Designing a minibinder for an EthD domain-containing protein

The binder covers a patch made of two helical stretches and their adjoining loops on an EthD domain-containing protein from Mycosphaerellales. This surface mixes hydrophobic side chains with lysine, arginine and acidic residues. The structures and outcomes described here all reflect a computer's prediction of the interface, with nothing measured in a laboratory.

The target, possibly one domain of a larger protein: MVYQFMVFAPRKAGITHEYFKQRYERHMQMIEGLCKGAEPLSHTRFYPIHDSNTDKPVLLAGEPGENDYSTIVLMEFQDEAAFQRFYQSLLTEEANDKILADEAGFWERKGMKAFAVESCKTWGS

The starting binder, 83 residues long: MSALDRIAYYELTIEFDPGPGPRATFTFDFYDADDELLEEITYEIDFSAPNGPEVPITPELLASIAEDLKEIALMRLDRLLRR

Predicted starting complex, target first:
Amino acid sequence: MVYQFMVFAPRKAGITHEYFKQRYERHMQMIEGLCKGAEPLSHTRFYPIHDSNTDKPVLLAGEPGENDYSTIVLMEFQDEAAFQRFYQSLLTEEANDKILADEAGFWERKGMKAFAVESCKTWGS
Amino acid sequence: MSALDRIAYYELTIEFDPGPGPRATFTFDFYDADDELLEEITYEIDFSAPNGPEVPITPELLASIAEDLKEIALMRLDRLLRR
């Protein structure tokens, strides 16, 4: 049974969604180098489609302006121990400093949420 | 007692280079009560992006980044002062 972990991240105020996406993809290159040997099975970034005029998410339901996430991330690991190894690889002093400094330029940490999830399927299982 | 209790004040210098690959350097100088420099910590933010989206690099954005970087710098300073 895979261990699944999700992150919900808003962008820093004053930047566009497209800029956030480009910075996050560059940030992933740094993450790949720092976590070598402890990589997740997958790291998927879902970028909500944004309206080109307002630069806000195109909502199929719900109210605009609440929980405006620029990405939702799903990470999968073989088990929780694999997740812990990945997490610890990013918490070394040098790695953590580099990661947090890069994120400061595009990521609004105070609005981030992250948690482990259980997945249940109706179709495709 | 935290090693950070030695800090009386800090100074922040932001140097923005608007060139074709815009970047800013954030330099934190931390001082004790005797005006002695405890440490200088520097971060560089590279604002470039592969597809070149237009991002206004405003004083407000730089200030927001600086607040986040200060928290990071304090964690790093605490480690440096404990060596």

At the start, the binder's third strand and the loop after it run past the target's Tyr19, Gln22 and Arg26. The binder's first helix reaches from the target's Lys12 and Ile15 across Ala104 and Leu100 to Glu93. Each round alters the parent, meaning the best design so far, and is judged against it.

1. Problem: In the binder's loop, Ala49 rests against the target's Tyr19 and Gln22, while Pro53 only grazes its Thr16, Glu18 and Tyr19. What follows from Ala49 to Leu together with Pro53 to Val? Solution: Computed binding holds about level, and the parent stays. Leu49 additionally reaches the target's Arg23, and Val53 settles against its Glu18 and Tyr19. The two changes could each be neutral or could offset one another.

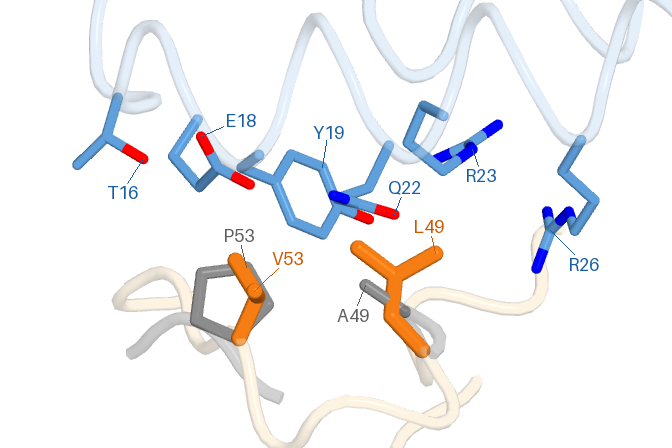
Ala49 to Leu and Pro53 to Val near the target's Glu18, Tyr19, Gln22 and Arg23, with old side chains gray, new ones orange and target residues blue. The close-ups each come from a single predicted structure, whose polar contacts are dashed; some don't hold up in repeat predictions, and the text doesn't count them.

2. Problem: The binder's Phe47 makes a backbone hydrogen bond to the target's Tyr19, close to where Ala49 meets Tyr19 and Gln22. How does the design fare with Phe47 to Pro and Ala49 to Ser? Solution: It is predicted to bind worse. Pro47 keeps the hydrogen bond, but Ser49 loses touch with Gln22. A stiffer loop or a more polar position 49 could be responsible.

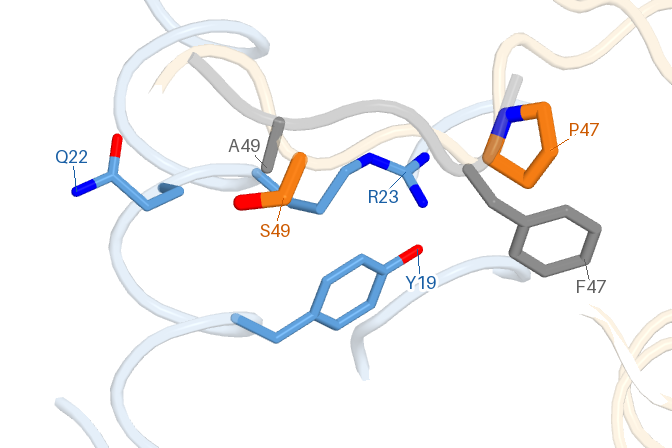
Phe47 to Pro and Ala49 to Ser beside the target's Tyr19, Gln22 and Arg23.

3. Problem: What does Ala49 to Leu do alone, at the binder's contact with the target's Tyr19 and Gln22? Solution: Computed binding goes up, and this design becomes the parent. Leu49 adds the target's Arg23, probably by covering more of the nonpolar surface these side chains offer. Elsewhere, the binder's Tyr43 gains a hydrogen bond to the target's Asp97, while salt bridges to its Arg26 and Asp97 disappear. In hindsight, Val53 seems to cancel the leucine's benefit in round 1.

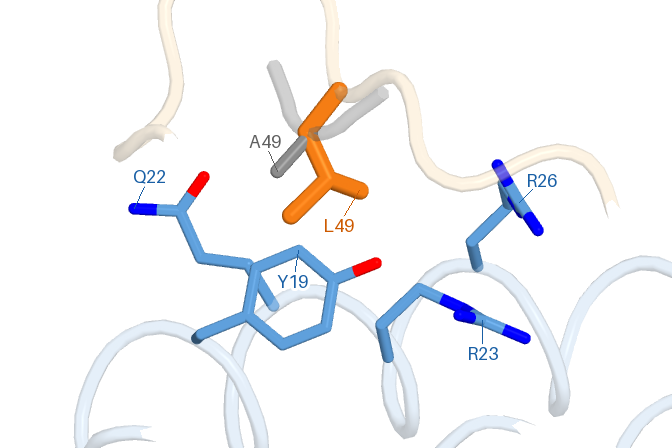
Ala49 to Leu among the target's Tyr19, Gln22, Arg23 and Arg26.

4. Problem: Arg79, late in the binder's helix, lies against the target's Glu93. What is the effect of Arg79 to Asn? Solution: The change is predicted to be tolerated, with no gain, so the parent stands. Asn79 has no lasting target contact, and the binder's Arg83 loses its salt bridge to Glu93. This edge of the interface appears to contribute little.

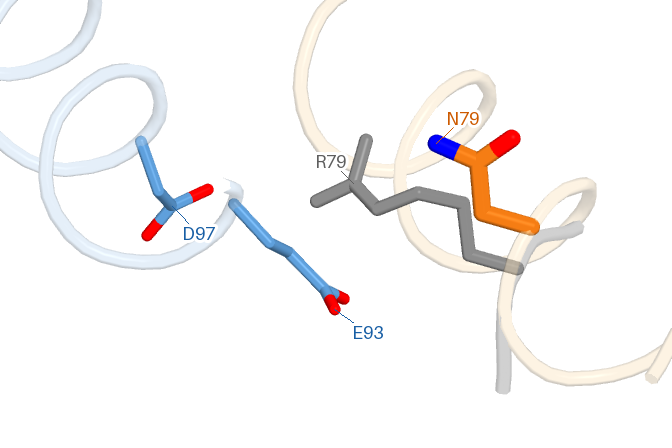
Arg79 to Asn near the target's Glu93 and Asp97.

5. Problem: Val55, in the binder's loop, nestles against the target's Ile15 and Tyr19. What happens with Val55 to Glu? Solution: Computed binding goes down. Glu55 keeps both neighbors and adds hydrogen bonds to the target's Thr16, while the binder's Tyr43 and Arg83 lose contacts farther away. The new bonds probably fail to repay the cost of placing a charge against a hydrophobic patch.

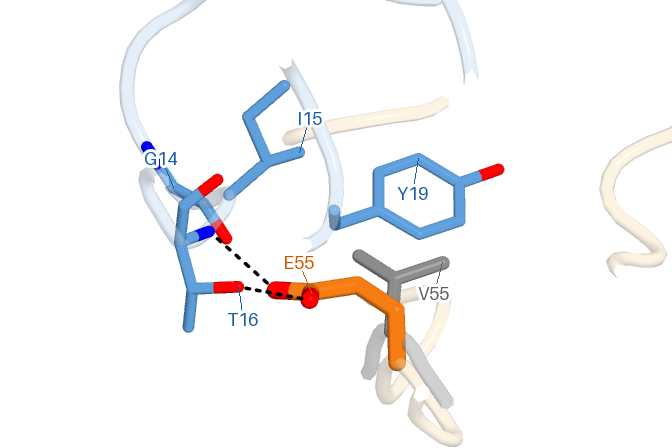
Val55 to Glu beside the target's Ile15, Thr16 and Tyr19.

6. Problem: The binder's Ser48 hydrogen-bonds through its backbone to the target's Arg26, and Leu49 touches the target's Tyr19, Gln22 and Arg23. How do Ser48 to Gln and Leu49 to Gln turn out? Solution: The pair is predicted to be damaging. Gln48 keeps the backbone bond, but Gln49 touches only Tyr19, and the binder's Phe47 and Pro53 also lose their hold on that tyrosine. Removing the hydrophobic leucine plausibly loosens the loop, though Gln48 may share the blame.

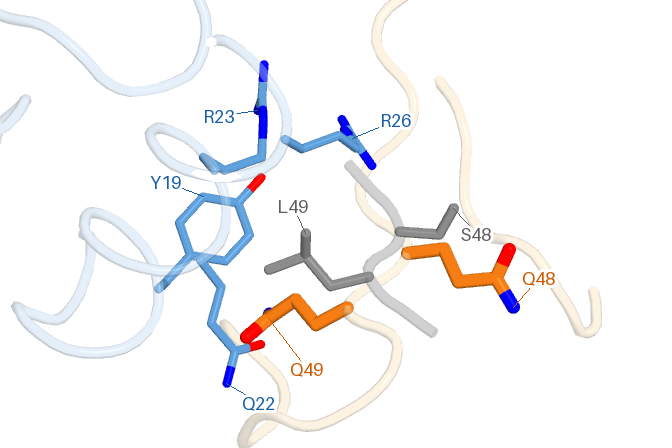
Ser48 to Gln and Leu49 to Gln with the target's Tyr19, Gln22, Arg23 and Arg26.

7. Problem: Ile45, on the binder's third strand, brushes the target's Arg23, Ala101 and Gly105. The binder's Asp68 forms a salt bridge with the target's Lys12 but also sits near its like-charged Glu108. What comes of Ile45 to Tyr with Asp68 to Ser? Solution: The design is predicted to bind far worse. Tyr45 hydrogen-bonds to the backbone of Ala101 and Gly105, while Ser68 hydrogen-bonds to Lys12 and touches the target's Ala104. The lost charge pair, crowding by the tyrosine, or both may outweigh these contacts.

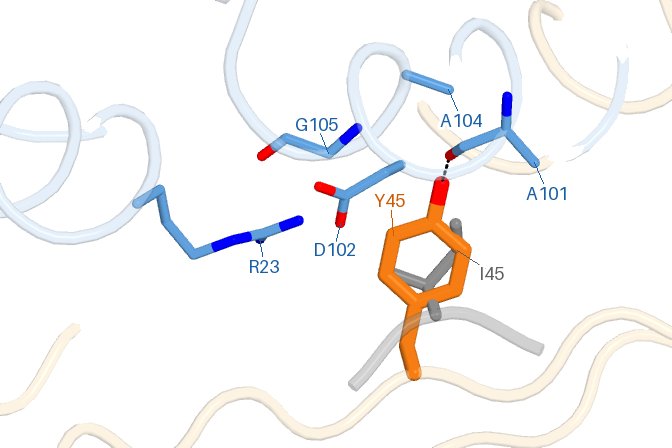
Ile45 to Tyr near the target's Arg23, Ala101 and Gly105.

8. Problem: The binder's Phe47 and Val55 both meet the target's Tyr19, the first through its backbone, and Val55 also touches the target's Ile15. What do Phe47 to Tyr and Val55 to Leu bring? Solution: Computed binding falls. Both new residues keep the same partners, so the contacts do not explain the loss, and neither change can be singled out.

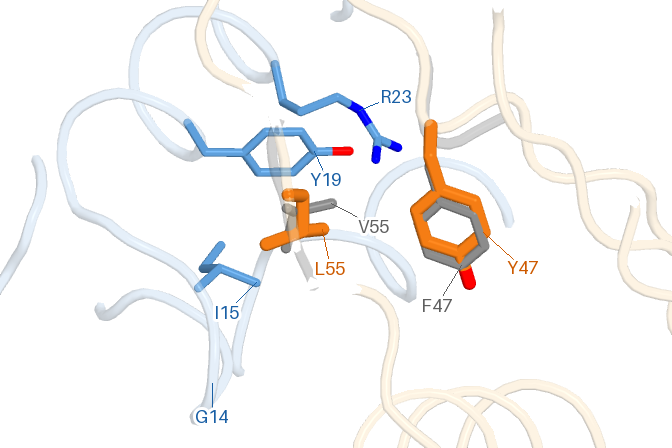
Phe47 to Tyr and Val55 to Leu around the target's Ile15, Tyr19 and Arg23.

9. Problem: The binder's Asp68 pairs with the target's Lys12, close to the target's Glu108. What does Asp68 to Phe do? Solution: It is predicted to be severely damaging. Phe68 lies against the target's Ala104 and Arg109, but the salt bridge is gone, and the binder's Tyr43 lets go of the target's Asp97. Together with round 7, this suggests that pairing with Lys12 is worth much more than escaping repulsion from Glu108.

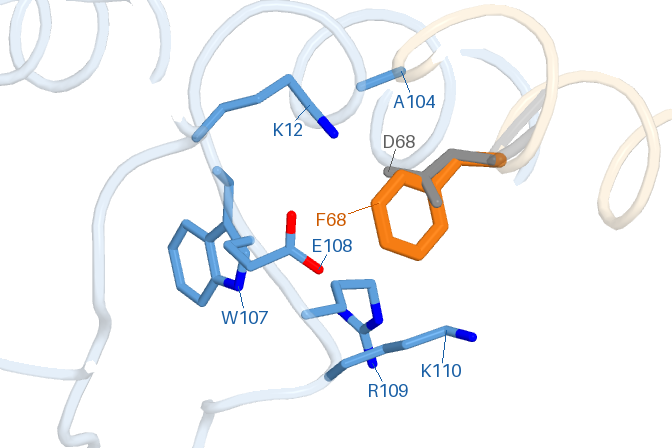
Asp68 to Phe among the target's Lys12, Ala104, Glu108 and Arg109.

10. Problem: The binder's Phe47 has its backbone bond to the target's Tyr19, and Asn51 hardly reaches the target's Gln22. How does the design respond to Phe47 to Met and Asn51 to His? Solution: It is predicted to bind worse. Met47 keeps the bond and His51 remains marginal, but the binder's Pro53 slips off Tyr19 and Gln22. Either change might shift the loop.

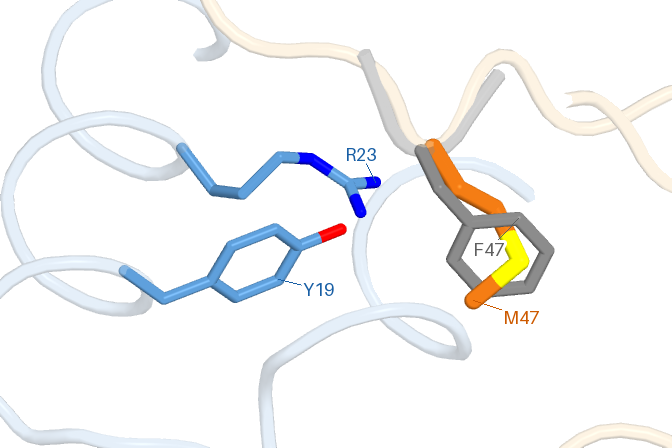
Phe47 to Met beside the target's Tyr19 and Arg23.

11. Problem: Asp46, on the binder's third strand, makes a backbone hydrogen bond to the target's Arg26. What results from Asp46 to Tyr? Solution: Computed binding goes down. The bond survives, and the binder's Leu49 even gains contact with Arg26. An acid may suit this positive neighbor better, although the parent shows no salt bridge here.

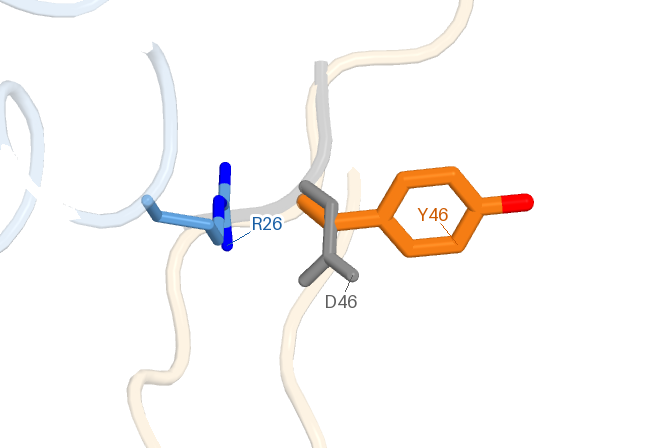
Asp46 to Tyr next to the target's Arg26.

12. Problem: In the binder's helix, Ile72 leans on the target's Leu100 and Arg79 on its Glu93. What follows from Ile72 to Val with Arg79 to Asn? Solution: The pair is predicted to be advantageous, and both changes enter the parent. Val72 touches the target's Asp97 as well as Leu100, and Asn79 stays against Glu93. The binder's Asp68 now also meets the target's Ala104, and its Met75 meets Leu100. Since Asn79 alone is neutral in round 4, the smaller valine is the likelier cause, perhaps letting the helix sit closer, though it is never tried alone.

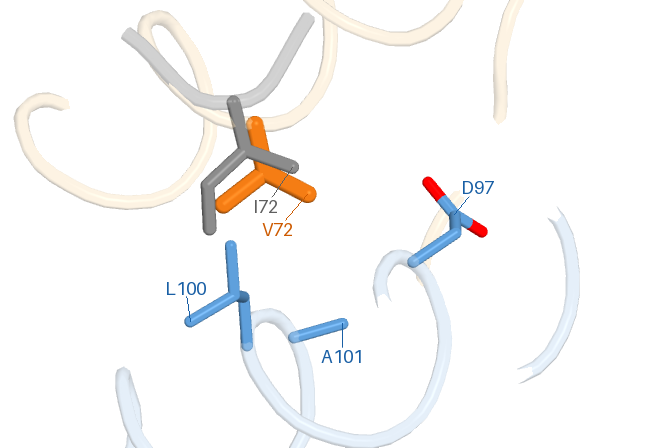
Ile72 to Val near the target's Asp97, Leu100 and Ala101.

13. Problem: The binder's Ala3 and Gly21 lie in loops with no lasting target contact. What is the effect of Ala3 to Pro and Gly21 to Glu? Solution: Computed binding is essentially unchanged, and the parent is kept. Neither new residue engages the target, which probably accounts for the result.

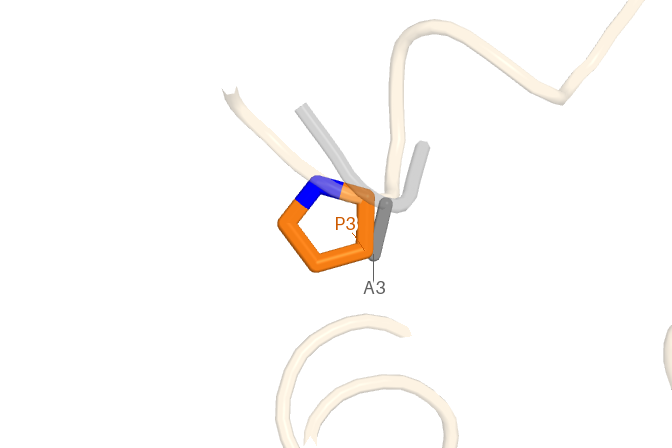
Ala3 to Pro, with no target residue close enough to be drawn.

14. Problem: Like Ala3, the binder's Glu54 has no regular partner on the target, though it lies between two residues that do. How do Ala3 to Pro and Glu54 to Lys fare? Solution: They are predicted to be tolerated without benefit, so neither is adopted. Both positions remain free of the target, which likely explains why even a charge reversal matters so little.

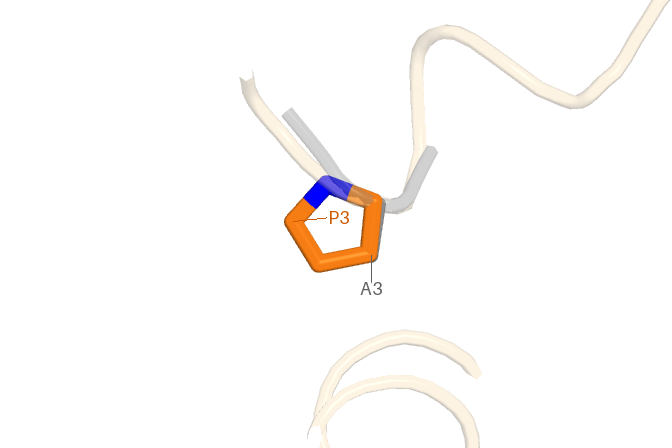
Ala3 to Pro, shown with no target residue in drawing range.

15. Problem: What does Phe47 to Leu do by itself, where the binder's backbone hydrogen-bonds to the target's Tyr19? Solution: The design is predicted to bind worse. The bond persists and the binder's Asp46 regains a salt bridge with the target's Arg26, but the binder's Pro53 loses contact with Tyr19. This single change shows that the side chain matters, perhaps because the phenyl ring supports the loop's shape.

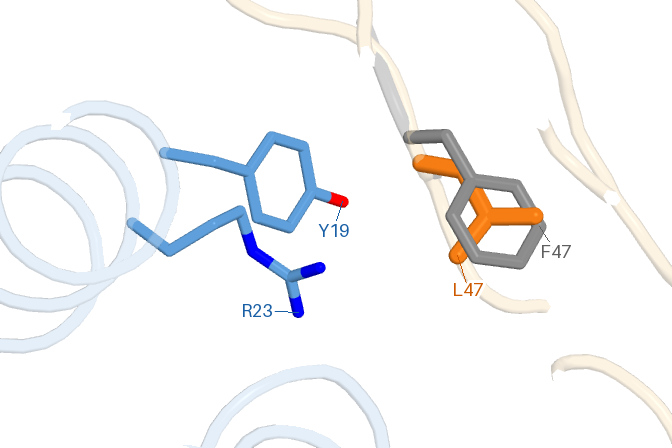
Phe47 to Leu near the target's Tyr19 and Arg23.

16. Problem: Met75, on the binder's helix, rests on the target's Leu100. What happens with Met75 to Gln? Solution: Computed binding stays about the same, and the parent keeps its methionine. Gln75 trades the hydrophobic contact for a hydrogen bond to the target's Asn96, apparently an even exchange.

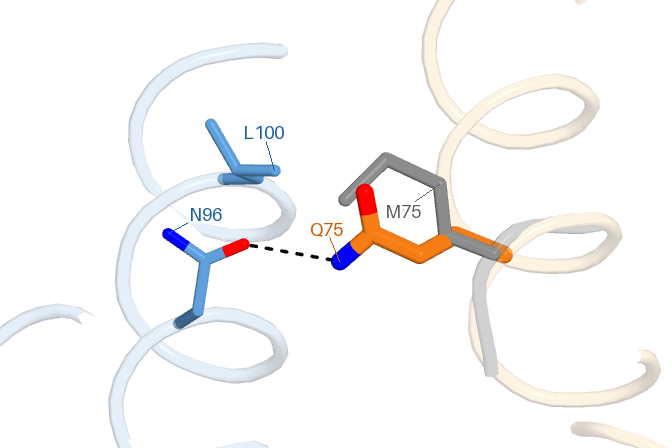
Met75 to Gln with the target's Asn96 and Leu100.

17. Problem: The binder's Pro53 sits against the target's Glu18, Tyr19 and Gln22, and its Leu69 covers the target's Ala101 and Ala104. What comes of Pro53 to Asp with Leu69 to Tyr? Solution: Computed binding drops sharply. Asp53 leaves the target, while Tyr69 keeps both alanines, and the binder's third strand loses hydrogen bonds to the target's Asp97 and Arg26. Repulsion from Glu18 and a bulky ring wedging the surfaces apart are both plausible causes.

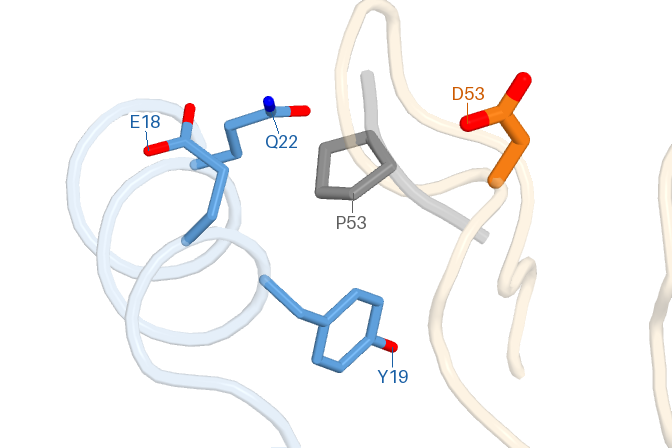
Pro53 to Asp beside the target's Glu18, Tyr19 and Gln22.

18. Problem: The binder's Phe47 bonds through its backbone to the target's Tyr19, and Val55 touches the target's Ile15 and Tyr19. How do Phe47 to Glu and Val55 to Ile turn out? Solution: The combination is predicted to be damaging. Glu47 hydrogen-bonds to Tyr19 and forms a salt bridge with the target's Arg23, while Ile55 keeps the valine's partners. Round 15 suggests that losing the phenyl ring is costly, but the larger isoleucine may contribute too.

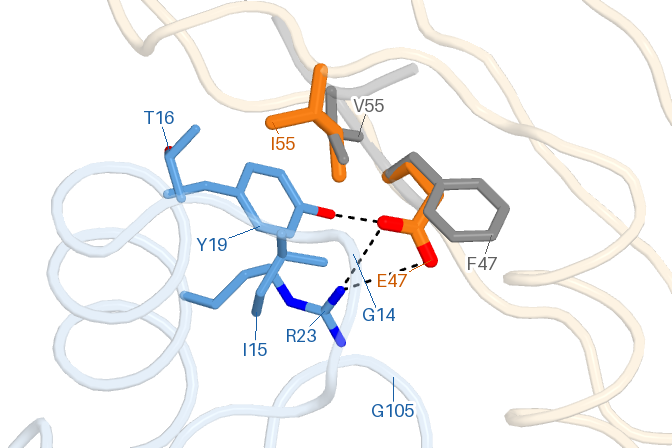
Phe47 to Glu and Val55 to Ile around the target's Ile15, Tyr19 and Arg23.

19. Problem: Ile65, in the binder's helix, fits against the target's Lys12, Ala104 and Gly105. What does Ile65 to Leu do? Solution: The design is predicted to bind worse. Leu65 touches the same residues, so the contacts offer no explanation. Isoleucine's branching may simply fit this spot more closely.

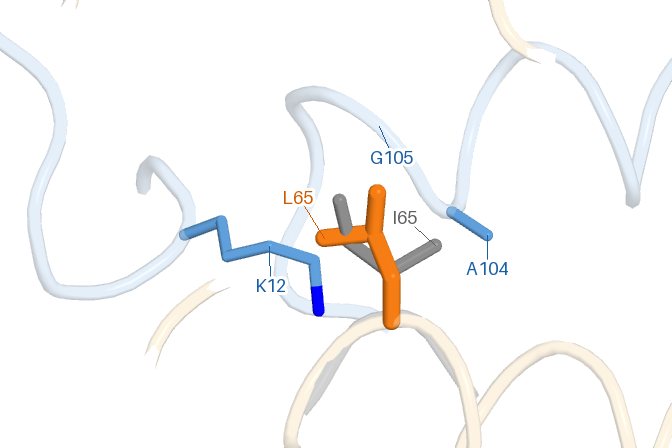
Ile65 to Leu against the target's Lys12, Ala104 and Gly105.

The best design overall comes from round 12 and carries Ala49 to Leu, Ile72 to Val and Arg79 to Asn. It is predicted to bind far better than the starting binder, and its interface is modelled with confidence.

Its sequence: MSALDRIAYYELTIEFDPGPGPRATFTFDFYDADDELLEEITYEIDFSLPNGPEVPITPELLASIAEDLKEVALMRLDNLLRR

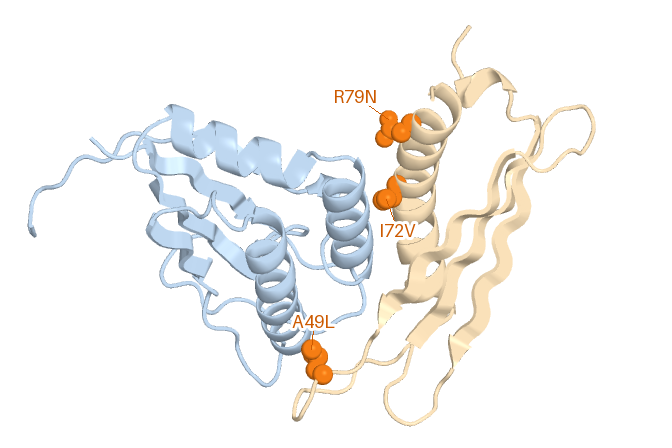
The whole final complex, with the target pale blue, the binder pale orange and the side chains that differ from the start as orange spheres.

Around the target's Tyr19, the predictions favor a hydrophobic binder loop, with leucine at 49, proline at 53, valine at 55 and phenylalanine at 47. Every design that replaces Phe47 or Val55 is predicted to bind worse, though most carry a second change. Opposite the target's Arg26, the binder relies on backbone hydrogen bonds from positions 46 and 48, with aspartate favored over tyrosine at 46.

Along the binder's helix, the predictions favor aspartate at 68 to pair with the target's Lys12. They also favor aliphatic side chains over the target's Leu100 to Gly105 stretch: isoleucine at 65 and, on evidence from paired changes, leucine at 69 and valine at 72. Binder positions 75 and 79 accept neutral polar residues, and positions 3, 21 and 54 appear permissive.

The predictions argue against giving up the Lys12 salt bridge, putting a charge against the target's Ile15 and Tyr19, or crowding its Ala101 and Ala104 with large rings. Extra hydrogen bonds and salt bridges bring no computed gain in the designs that give up well-fitting hydrophobic side chains to make them.